User: The target is a CdiI immunity protein domain-containing protein from Pseudomonas. What site does this 94-residue minibinder meet?

Target sequence: MKNNYPELFQFFGCYFHQDWMCESSEPDDVVNLFVSESVPQTIEAVKKEILVLLMMSFGEEELREFLMDEMPCNYCYWLDWESAEAWLNHILEILSSDNVDLDEC

Starting binder: GVILSLEVDGEKKEYDPDDPRKLQDVEYPDDAKLRFKVARSDGTIILEEEYSSPSPSNIRNAIAEVKKVLADPSVDVEVRRVLRPLLGFLYSLQ

Co-folded model of the target and the binder:
């Protein structure tokens, strides 16, 4: 499964690594850090892979295994979000707000 | 640009920004030297480290050195784009 999502693998492994809380206070700060360090092409690639992942309609158990064991993501999203799908859509919202300059001037 | 060179047990591997999967596939023997260099194409060295083995303490020290460069707000996006995959790789060795 992770072989089909190389940009998500890089995103979660590099930013939601074992020590992510030393770099950021909140999970949203981690996503904003990724945005601040990434070129638009990388941001769009991550958005595309989240969309593809969500379109596959995996159940919560499969998405949790993907995020926690295969990436891996070191943020326990279920403490703050009702589902992996809810959190992934939230990440998409953050990533989409950074493209506002291209669409709104 | 900026090039990451990784050497494992005498075998040099370069990170290719257009093929991010090559760094993910690196196998690492327990007693191999861990050696990496991040440099600009003009030869400027941003970070160069060598450790005698991938011991837990050596990996932690390598991670710390990468984090020091990433914490500097003057480091540009081109450098960060290379350092983050390196950081992810080092965490994968733990």
């Amino acid at each position: 499964m992770k072989n089909n999502y190389p940009e998500l693998f890089q995103f979660f492994g590099c930013y939601f690594h074992q020590d992510w809380m030393c770099e950021s206070s909140e999970p949203d700060d981690v996503v904003n850090l990724f945005v601040s360090e990434s070129v638009p092409q990388t941001i769009e690639a991550v958005k595309k892979e989240i969309l593809v992942l969500l379109m596959m309609s995996f159940g919560e158990e499969e998405l949790r295994e993907f995020l926690m064991d295969e990436m891996p993501c070191n943020y326990c999203y279920w403490l703050d979000w009702e589902s992996a799908e809810a959190w992934l859509n939230h990440i998409l919202e953050i990533l989409s707000s950074d493209n506002v300059d291209l669409d709104e001037c | 640009g900026v090039i990451l060179s990784l050497e494992v047990d005498g075998e040099k591997k370069e990170y290719d920004p257009d093929d991010p999967r090559k760094l993910q596939d690196v196998e690492y023997p327990d007693d191999a030297k861990l050696r990496f260099k991040v440099a600009r194409s003009d030869g400027t060295i941003i970070l160069e480290e060598e450790y005698s083995s991938p011991s837990p303490s050596n990996i932690r020290n390598a991670i710390a050195e990468v984090k020091k460069v990433l914490a500097d707000p003057s480091v540009d996006v081109e450098v960060r784009r290379v350092l983050r995959p390196l950081l992810g790789f080092l965490y994968s060795l733990q």

Model: A largely helical surface mixing acidic and aromatic side chains. All structures and binding changes here are computed predictions, unconfirmed by measurement. On the binder's third helix, Arg80 forms a salt bridge with target Glu37, Arg84 pairs with target Glu23 and Glu37, and Tyr91 lies against the target's His17–Asp19 loop.

User: What does serine in place of the binder's Arg21 do?

Model: It is predicted to be tolerated, and the starting design remains the running best. Arg21, on the first helix, rests against target Pro6. The short serine makes no lasting contact, suggesting that this touch contributes little.

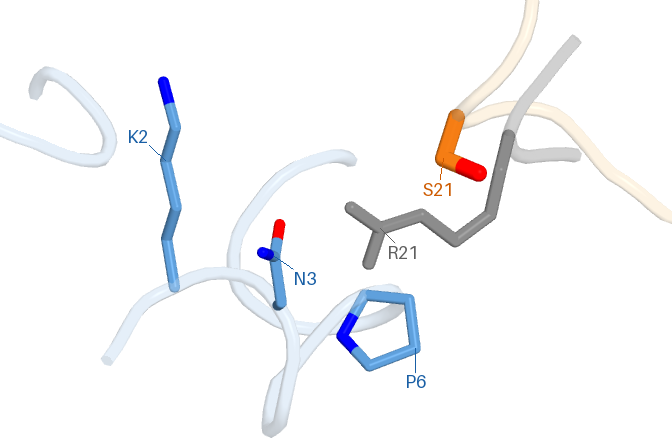
Serine (orange) in place of Arg21 (gray), with target Lys2, Asn3 and Pro6 (blue). Only one of the repeated predictions is pictured each time, with dashes for its possible hydrogen bonds; the discussion ignores those that don't recur across predictions.

User: And glutamine in place of Arg80?

Model: Predicted affinity falls sharply, so arginine stays. Arg80 both lies against target Glu37 and pairs with its charge. Neutral glutamine cannot form that salt bridge, a plausible cause, though the variant cannot be placed reliably on the target.

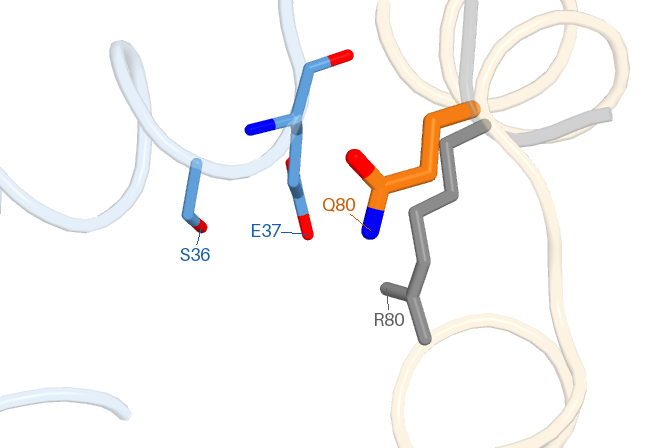
Glutamine in place of Arg80, overlaid on the earlier pose, with target Ser36 and Glu37.

User: What about leucine in place of Arg84, asparagine in place of Leu87 and histidine in place of Tyr91?

Model: This variant is predicted to bind far worse and is dropped. Besides its salt bridges, Arg84 sits against target Cys14 and Tyr15. Leu87 grazes target His17 and Glu23, while Tyr91 hydrogen-bonds to target Gln18 and Asp19. With all three changed, no dependable pose emerges, and no single swap can be blamed.

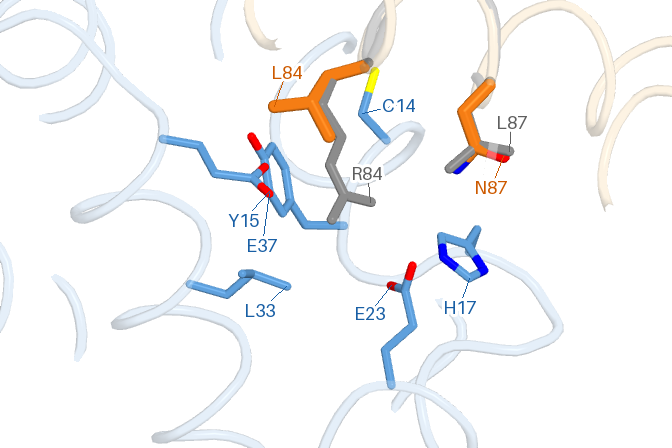
Leucine in place of Arg84 and asparagine in place of Leu87, overlaid on the earlier pose, with target Tyr15, His17, Glu23 and Glu37.

User: How does arginine in place of Lys67 fare?

Model: It is predicted to boost binding greatly, giving a new running best. On the second helix, arginine keeps lysine's salt bridge to target Asp19 and also settles against Asp19 and Cys22. Elsewhere, binder Arg81 gains a hydrogen bond to the backbone of target Glu37, and binder Arg84 now presses against that glutamate. The benefit could therefore arise partly away from the swap.

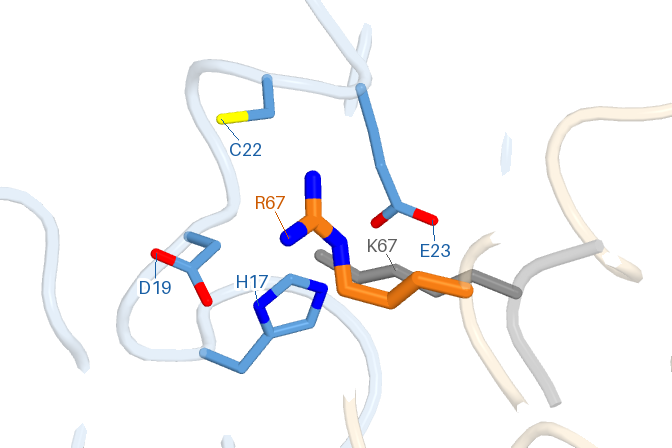
Arginine in place of Lys67, with target His17, Asp19, Cys22 and Glu23.

User: And lysine in place of Arg21?

Model: Predicted affinity holds about level, so the swap is not adopted. Lysine keeps the contact with target Pro6 and adds a salt bridge to target Glu7. Surface charge pairs compete with water, which may explain the lack of gain.

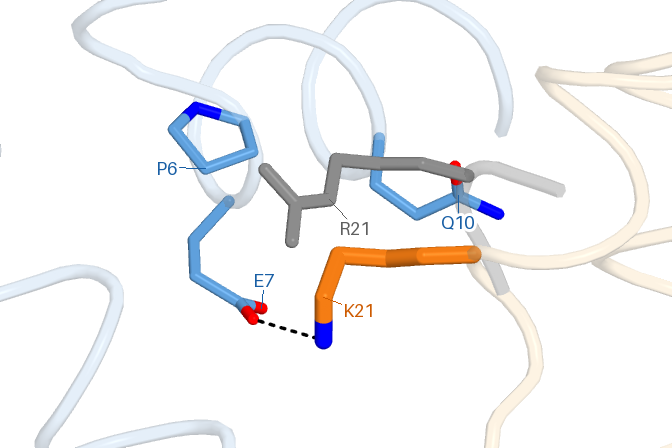
Lysine in place of Arg21, with target Pro6, Glu7 and Gln10.

User: What happens with alanine in place of Arg67?

Model: It is predicted to be tolerated, though the running best keeps arginine. Alanine gives up the salt bridge to target Asp19 and the contact with target Cys22 at no evident cost. Those contacts therefore do not explain arginine's advantage over lysine.

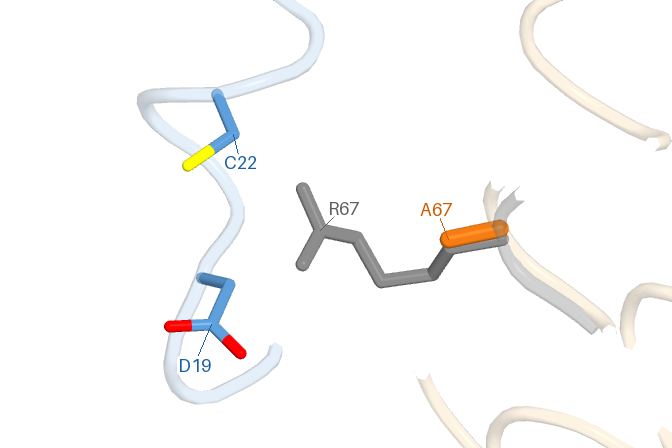
Alanine in place of Arg67, with target Asp19 and Cys22.

User: And arginine in place of Leu70?

Model: This swap is predicted to be severely damaging, and leucine stays. Leu70, on the second helix, only brushes target Glu23, and the variant has no trustworthy pose, so contacts explain little. A long, charged side chain may disturb local packing despite the acid nearby.

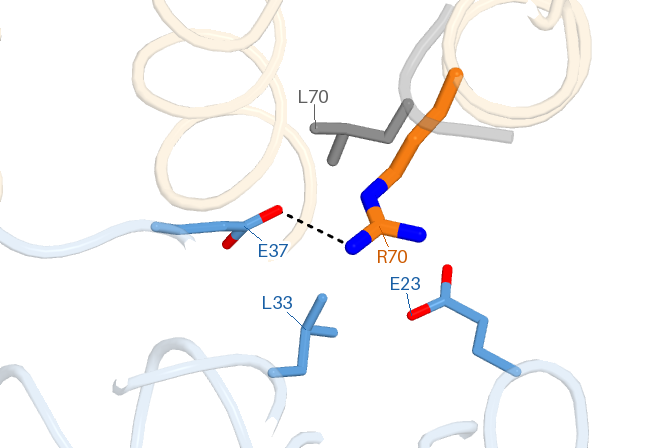
Arginine in place of Leu70, with target Glu23, Leu33 and Glu37.

User: What about glutamate in place of Arg21, valine in place of Arg81 and isoleucine in place of Tyr91?

Model: Together they are predicted to diminish binding greatly and are discarded. The variant's placement is uncertain, but its hydrocarbon side chains cannot reproduce the hydrogen bonds from Arg81 to target Glu37, or from Tyr91 to target His17 and Asp19 in the running best. Glutamate might also repel target Glu7. These effects cannot be separated.

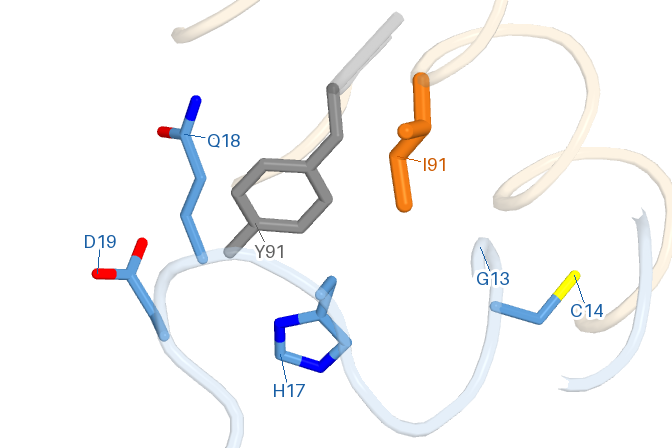
Isoleucine in place of Tyr91, with target His17, Gln18 and Asp19.

User: How does lysine in place of Arg84 fare?

Model: Predicted affinity falls steeply, so Arg84 is retained. Lysine still touches target Tyr15 and pairs with target Glu37, but loses the close fit against Glu37 and the salt bridge to target Glu23. Binder Tyr91 also loses its hydrogen bond to target His17. Charge alone seems insufficient: arginine's broad guanidinium group can span both acids, whereas lysine's compact amine apparently cannot.

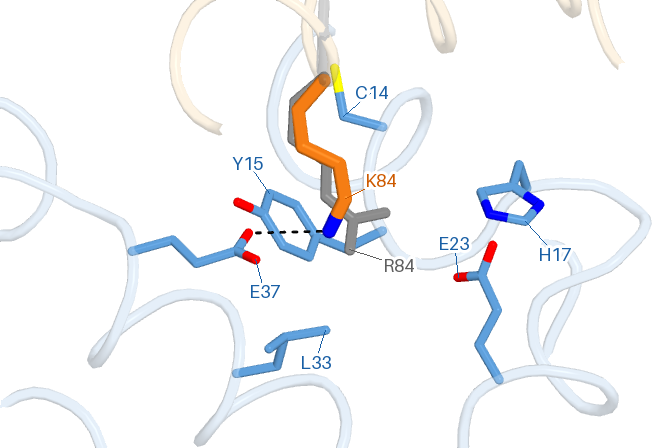
Lysine in place of Arg84, with target Tyr15, Glu23 and Glu37.

User: And leucine in place of Arg80?

Model: The variant is predicted to bind much worse and is set aside. Leucine still leans on target Glu37 but forms no salt bridge. Taken with the glutamine variant, this suggests that the position needs positive charge, beyond polarity or bulk.

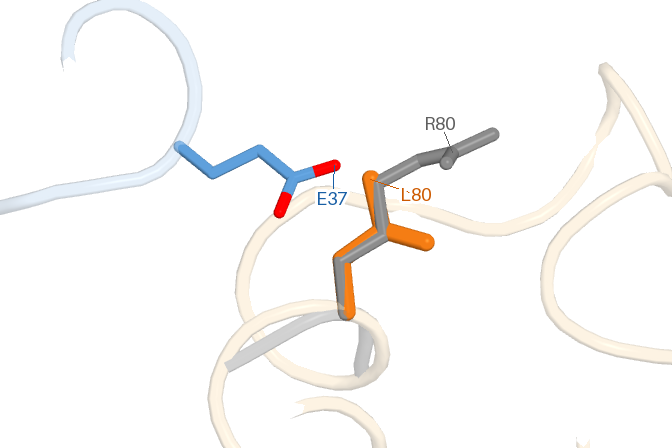
Leucine in place of Arg80, with target Glu37.

User: What about threonine in place of Ile3, lysine in place of Arg21 and arginine in place of Ile63?

Model: The combination is predicted to be advantageous, and all three enter the running best. Position 3, on the first strand, has no stable target contact either way. Lys21 trades target Pro6 for a salt bridge with target Glu7, and position 63, on the second helix, shifts its faint touch from target Asp19 to Gln18.

Elsewhere, binder Arg84 and Leu87 gain contact with target Cys14 and His17, respectively. Binder Arg67 leaves target Cys22, Arg84 stops pressing on target Glu37, and Tyr91 loses its hydrogen bond to target His17. Lys21 alone was neutral earlier, and no individual swap can take the credit.

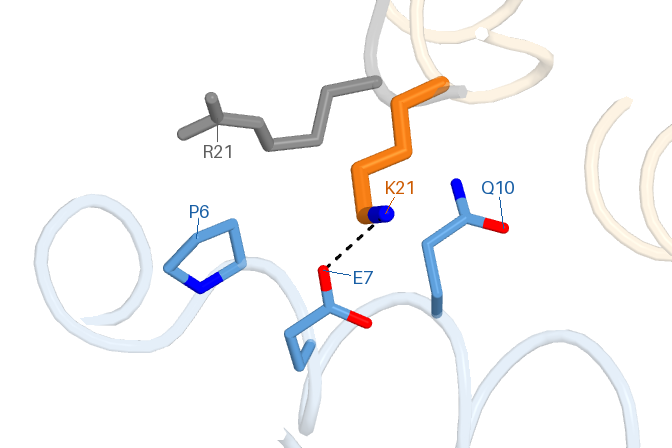
Lysine in place of Arg21, with target Pro6, Glu7 and Gln10.

User: And valine in place of Arg81, leucine in place of Arg84 and aspartate in place of Tyr91?

Model: Predicted affinity falls a long way, and none is kept. No convincing pose is found. The swaps remove arginines that engage target Glu37 and Glu23, and put an acid where tyrosine met target Asp19. Lost attraction and new repulsion could both contribute.

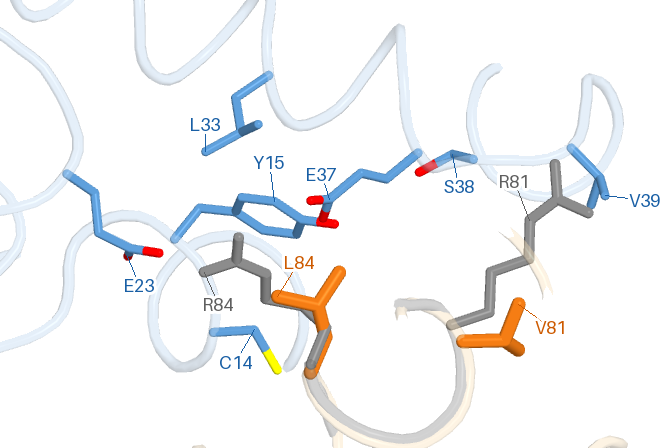
Leucine in place of Arg84 and valine in place of Arg81, overlaid on the earlier pose, with target Tyr15, Glu23 and Glu37.

User: What comes of threonine in place of Asp16, valine in place of Pro29 and isoleucine in place of Pro54?

Model: Predicted binding is essentially unchanged, and the running best stands. These binder loop positions make no persistent target contact before or after, which probably explains their tolerance.

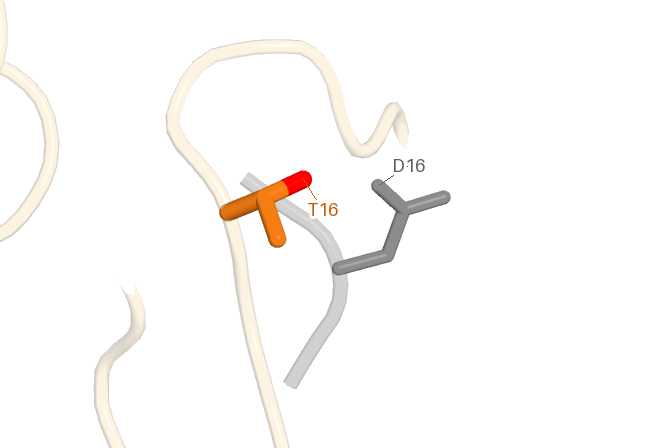
Threonine in place of Asp16, with no target residue near enough to draw.

User: And phenylalanine in place of the binder's Tyr15, aspartate in place of Glu50 and valine in place of Pro54?

Model: They are predicted to be tolerated, without a gain to carry forward. They sit on the second strand, the fourth strand and a loop, where neither old nor new side chains engage the target steadily.

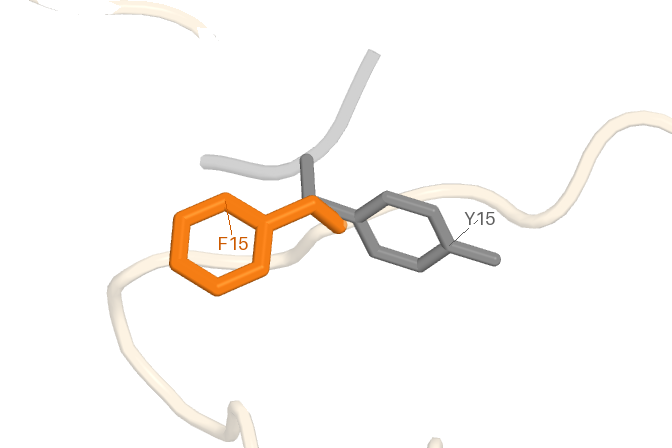
Phenylalanine in place of binder Tyr15, with no target residue near enough to draw.

User: What about histidine in place of Arg67, leucine in place of Arg81 and threonine in place of Tyr91?

Model: This set is predicted to diminish binding markedly and is dropped. The binder shifts: His67 hydrogen-bonds to target Asp19 instead of forming a salt bridge, Leu81 only skims target Glu37, and Thr91 sits on target Phe9 and Gln10, away from tyrosine's loop. Binder Gln24 and Val77 lose their contacts too. New ones, including a salt bridge from binder Arg80 to target Glu23, apparently do not compensate.

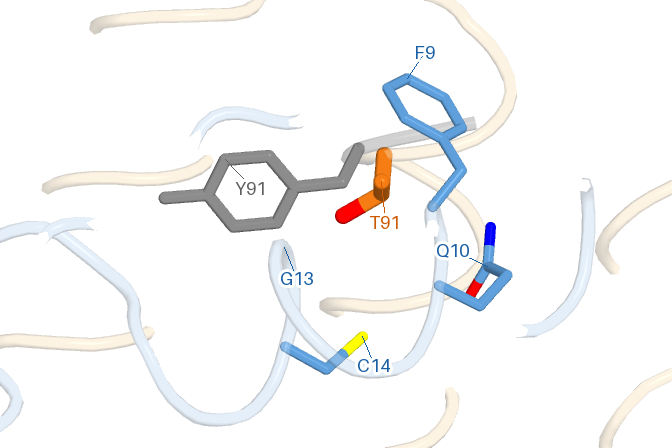
Threonine in place of Tyr91, with the old binder overlaid on the new pose and target Phe9, Gln10, Gly13 and Cys14.

User: And lysine in place of Arg67, proline in place of Leu87 and lysine in place of Tyr91?

Model: The variant is predicted to bind far worse, leaving the running best as it is. In a different pose, Lys67 pairs with target Glu23 and Glu37 instead of Asp19. Positions 87 and 91 abandon the target's His17 loop, with Pro87 grazing target Glu23 and Lys91 meeting target Leu33. Proline may distort the third helix, but its effect is not isolated.

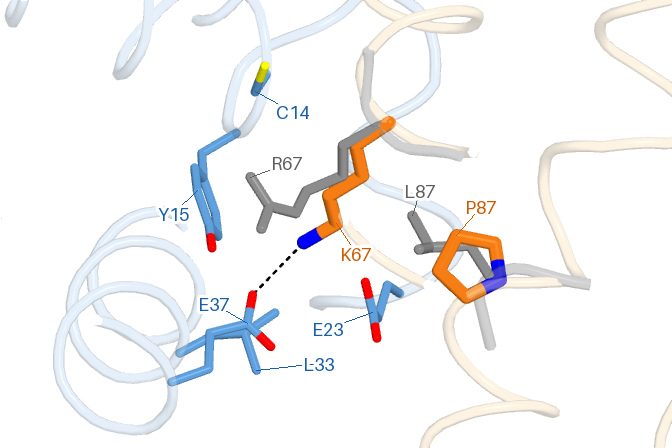
Lysine in place of Arg67 and proline in place of Leu87, with the old binder overlaid on the new pose and target Glu23, Leu33 and Glu37.

User: How does glutamate in place of Arg84 fare?

Model: It is predicted to be highly damaging and is not kept. Arginine's salt bridges and its hydrogen bond to the backbone of target Cys14 vanish, and the binder relocates, with Glu84 against target Trp78. Repulsion from target Glu23 and Glu37 probably disfavors the original pose.

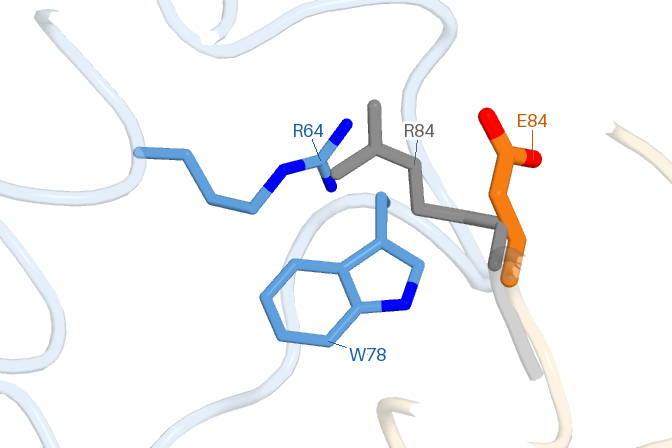
Glutamate in place of Arg84, with the old binder overlaid on the new pose and target Arg64 and Trp78.

User: Which design is best overall?

Model: The one with threonine in place of Ile3, lysine in place of Arg21, and arginine in place of both Ile63 and Lys67. It has a confidently modelled interface and is predicted to bind far better than the start.

Final binder: GVTLSLEVDGEKKEYDPDDPKKLQDVEYPDDAKLRFKVARSDGTIILEEEYSSPSPSNIRNARAEVRKVLADPSVDVEVRRVLRPLLGFLYSLQ

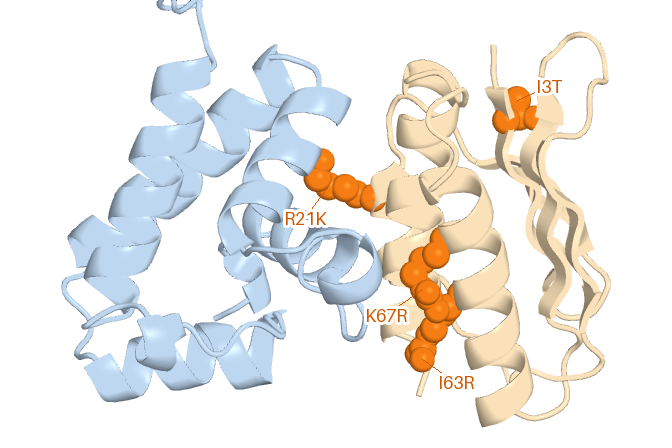
The final complex, with the target pale blue, the binder pale orange and side chains that differ from the start as orange spheres.

User: What does this target want from a binder?

Model: The predictions favor a helix presenting arginines to the target's acids. The clearest cases are binder Arg80, paired with target Glu37, and Arg84, spanning target Glu23 and Glu37. They also favor Arg81 hydrogen-bonding to the backbone of target Glu37, hydrophobic Leu87 against target His17, and aromatic Tyr91 along the target's His17–Asp19 loop, though that evidence comes only from combined swaps.

At binder position 67, arginine is favored over lysine, yet alanine does about as well as arginine. Position 21 accepts serine or lysine, and the sampled strand and loop positions away from the interface are permissive. The predictions argue against neutral residues at 80, glutamate or even lysine at 84, and arginine in place of Leu70.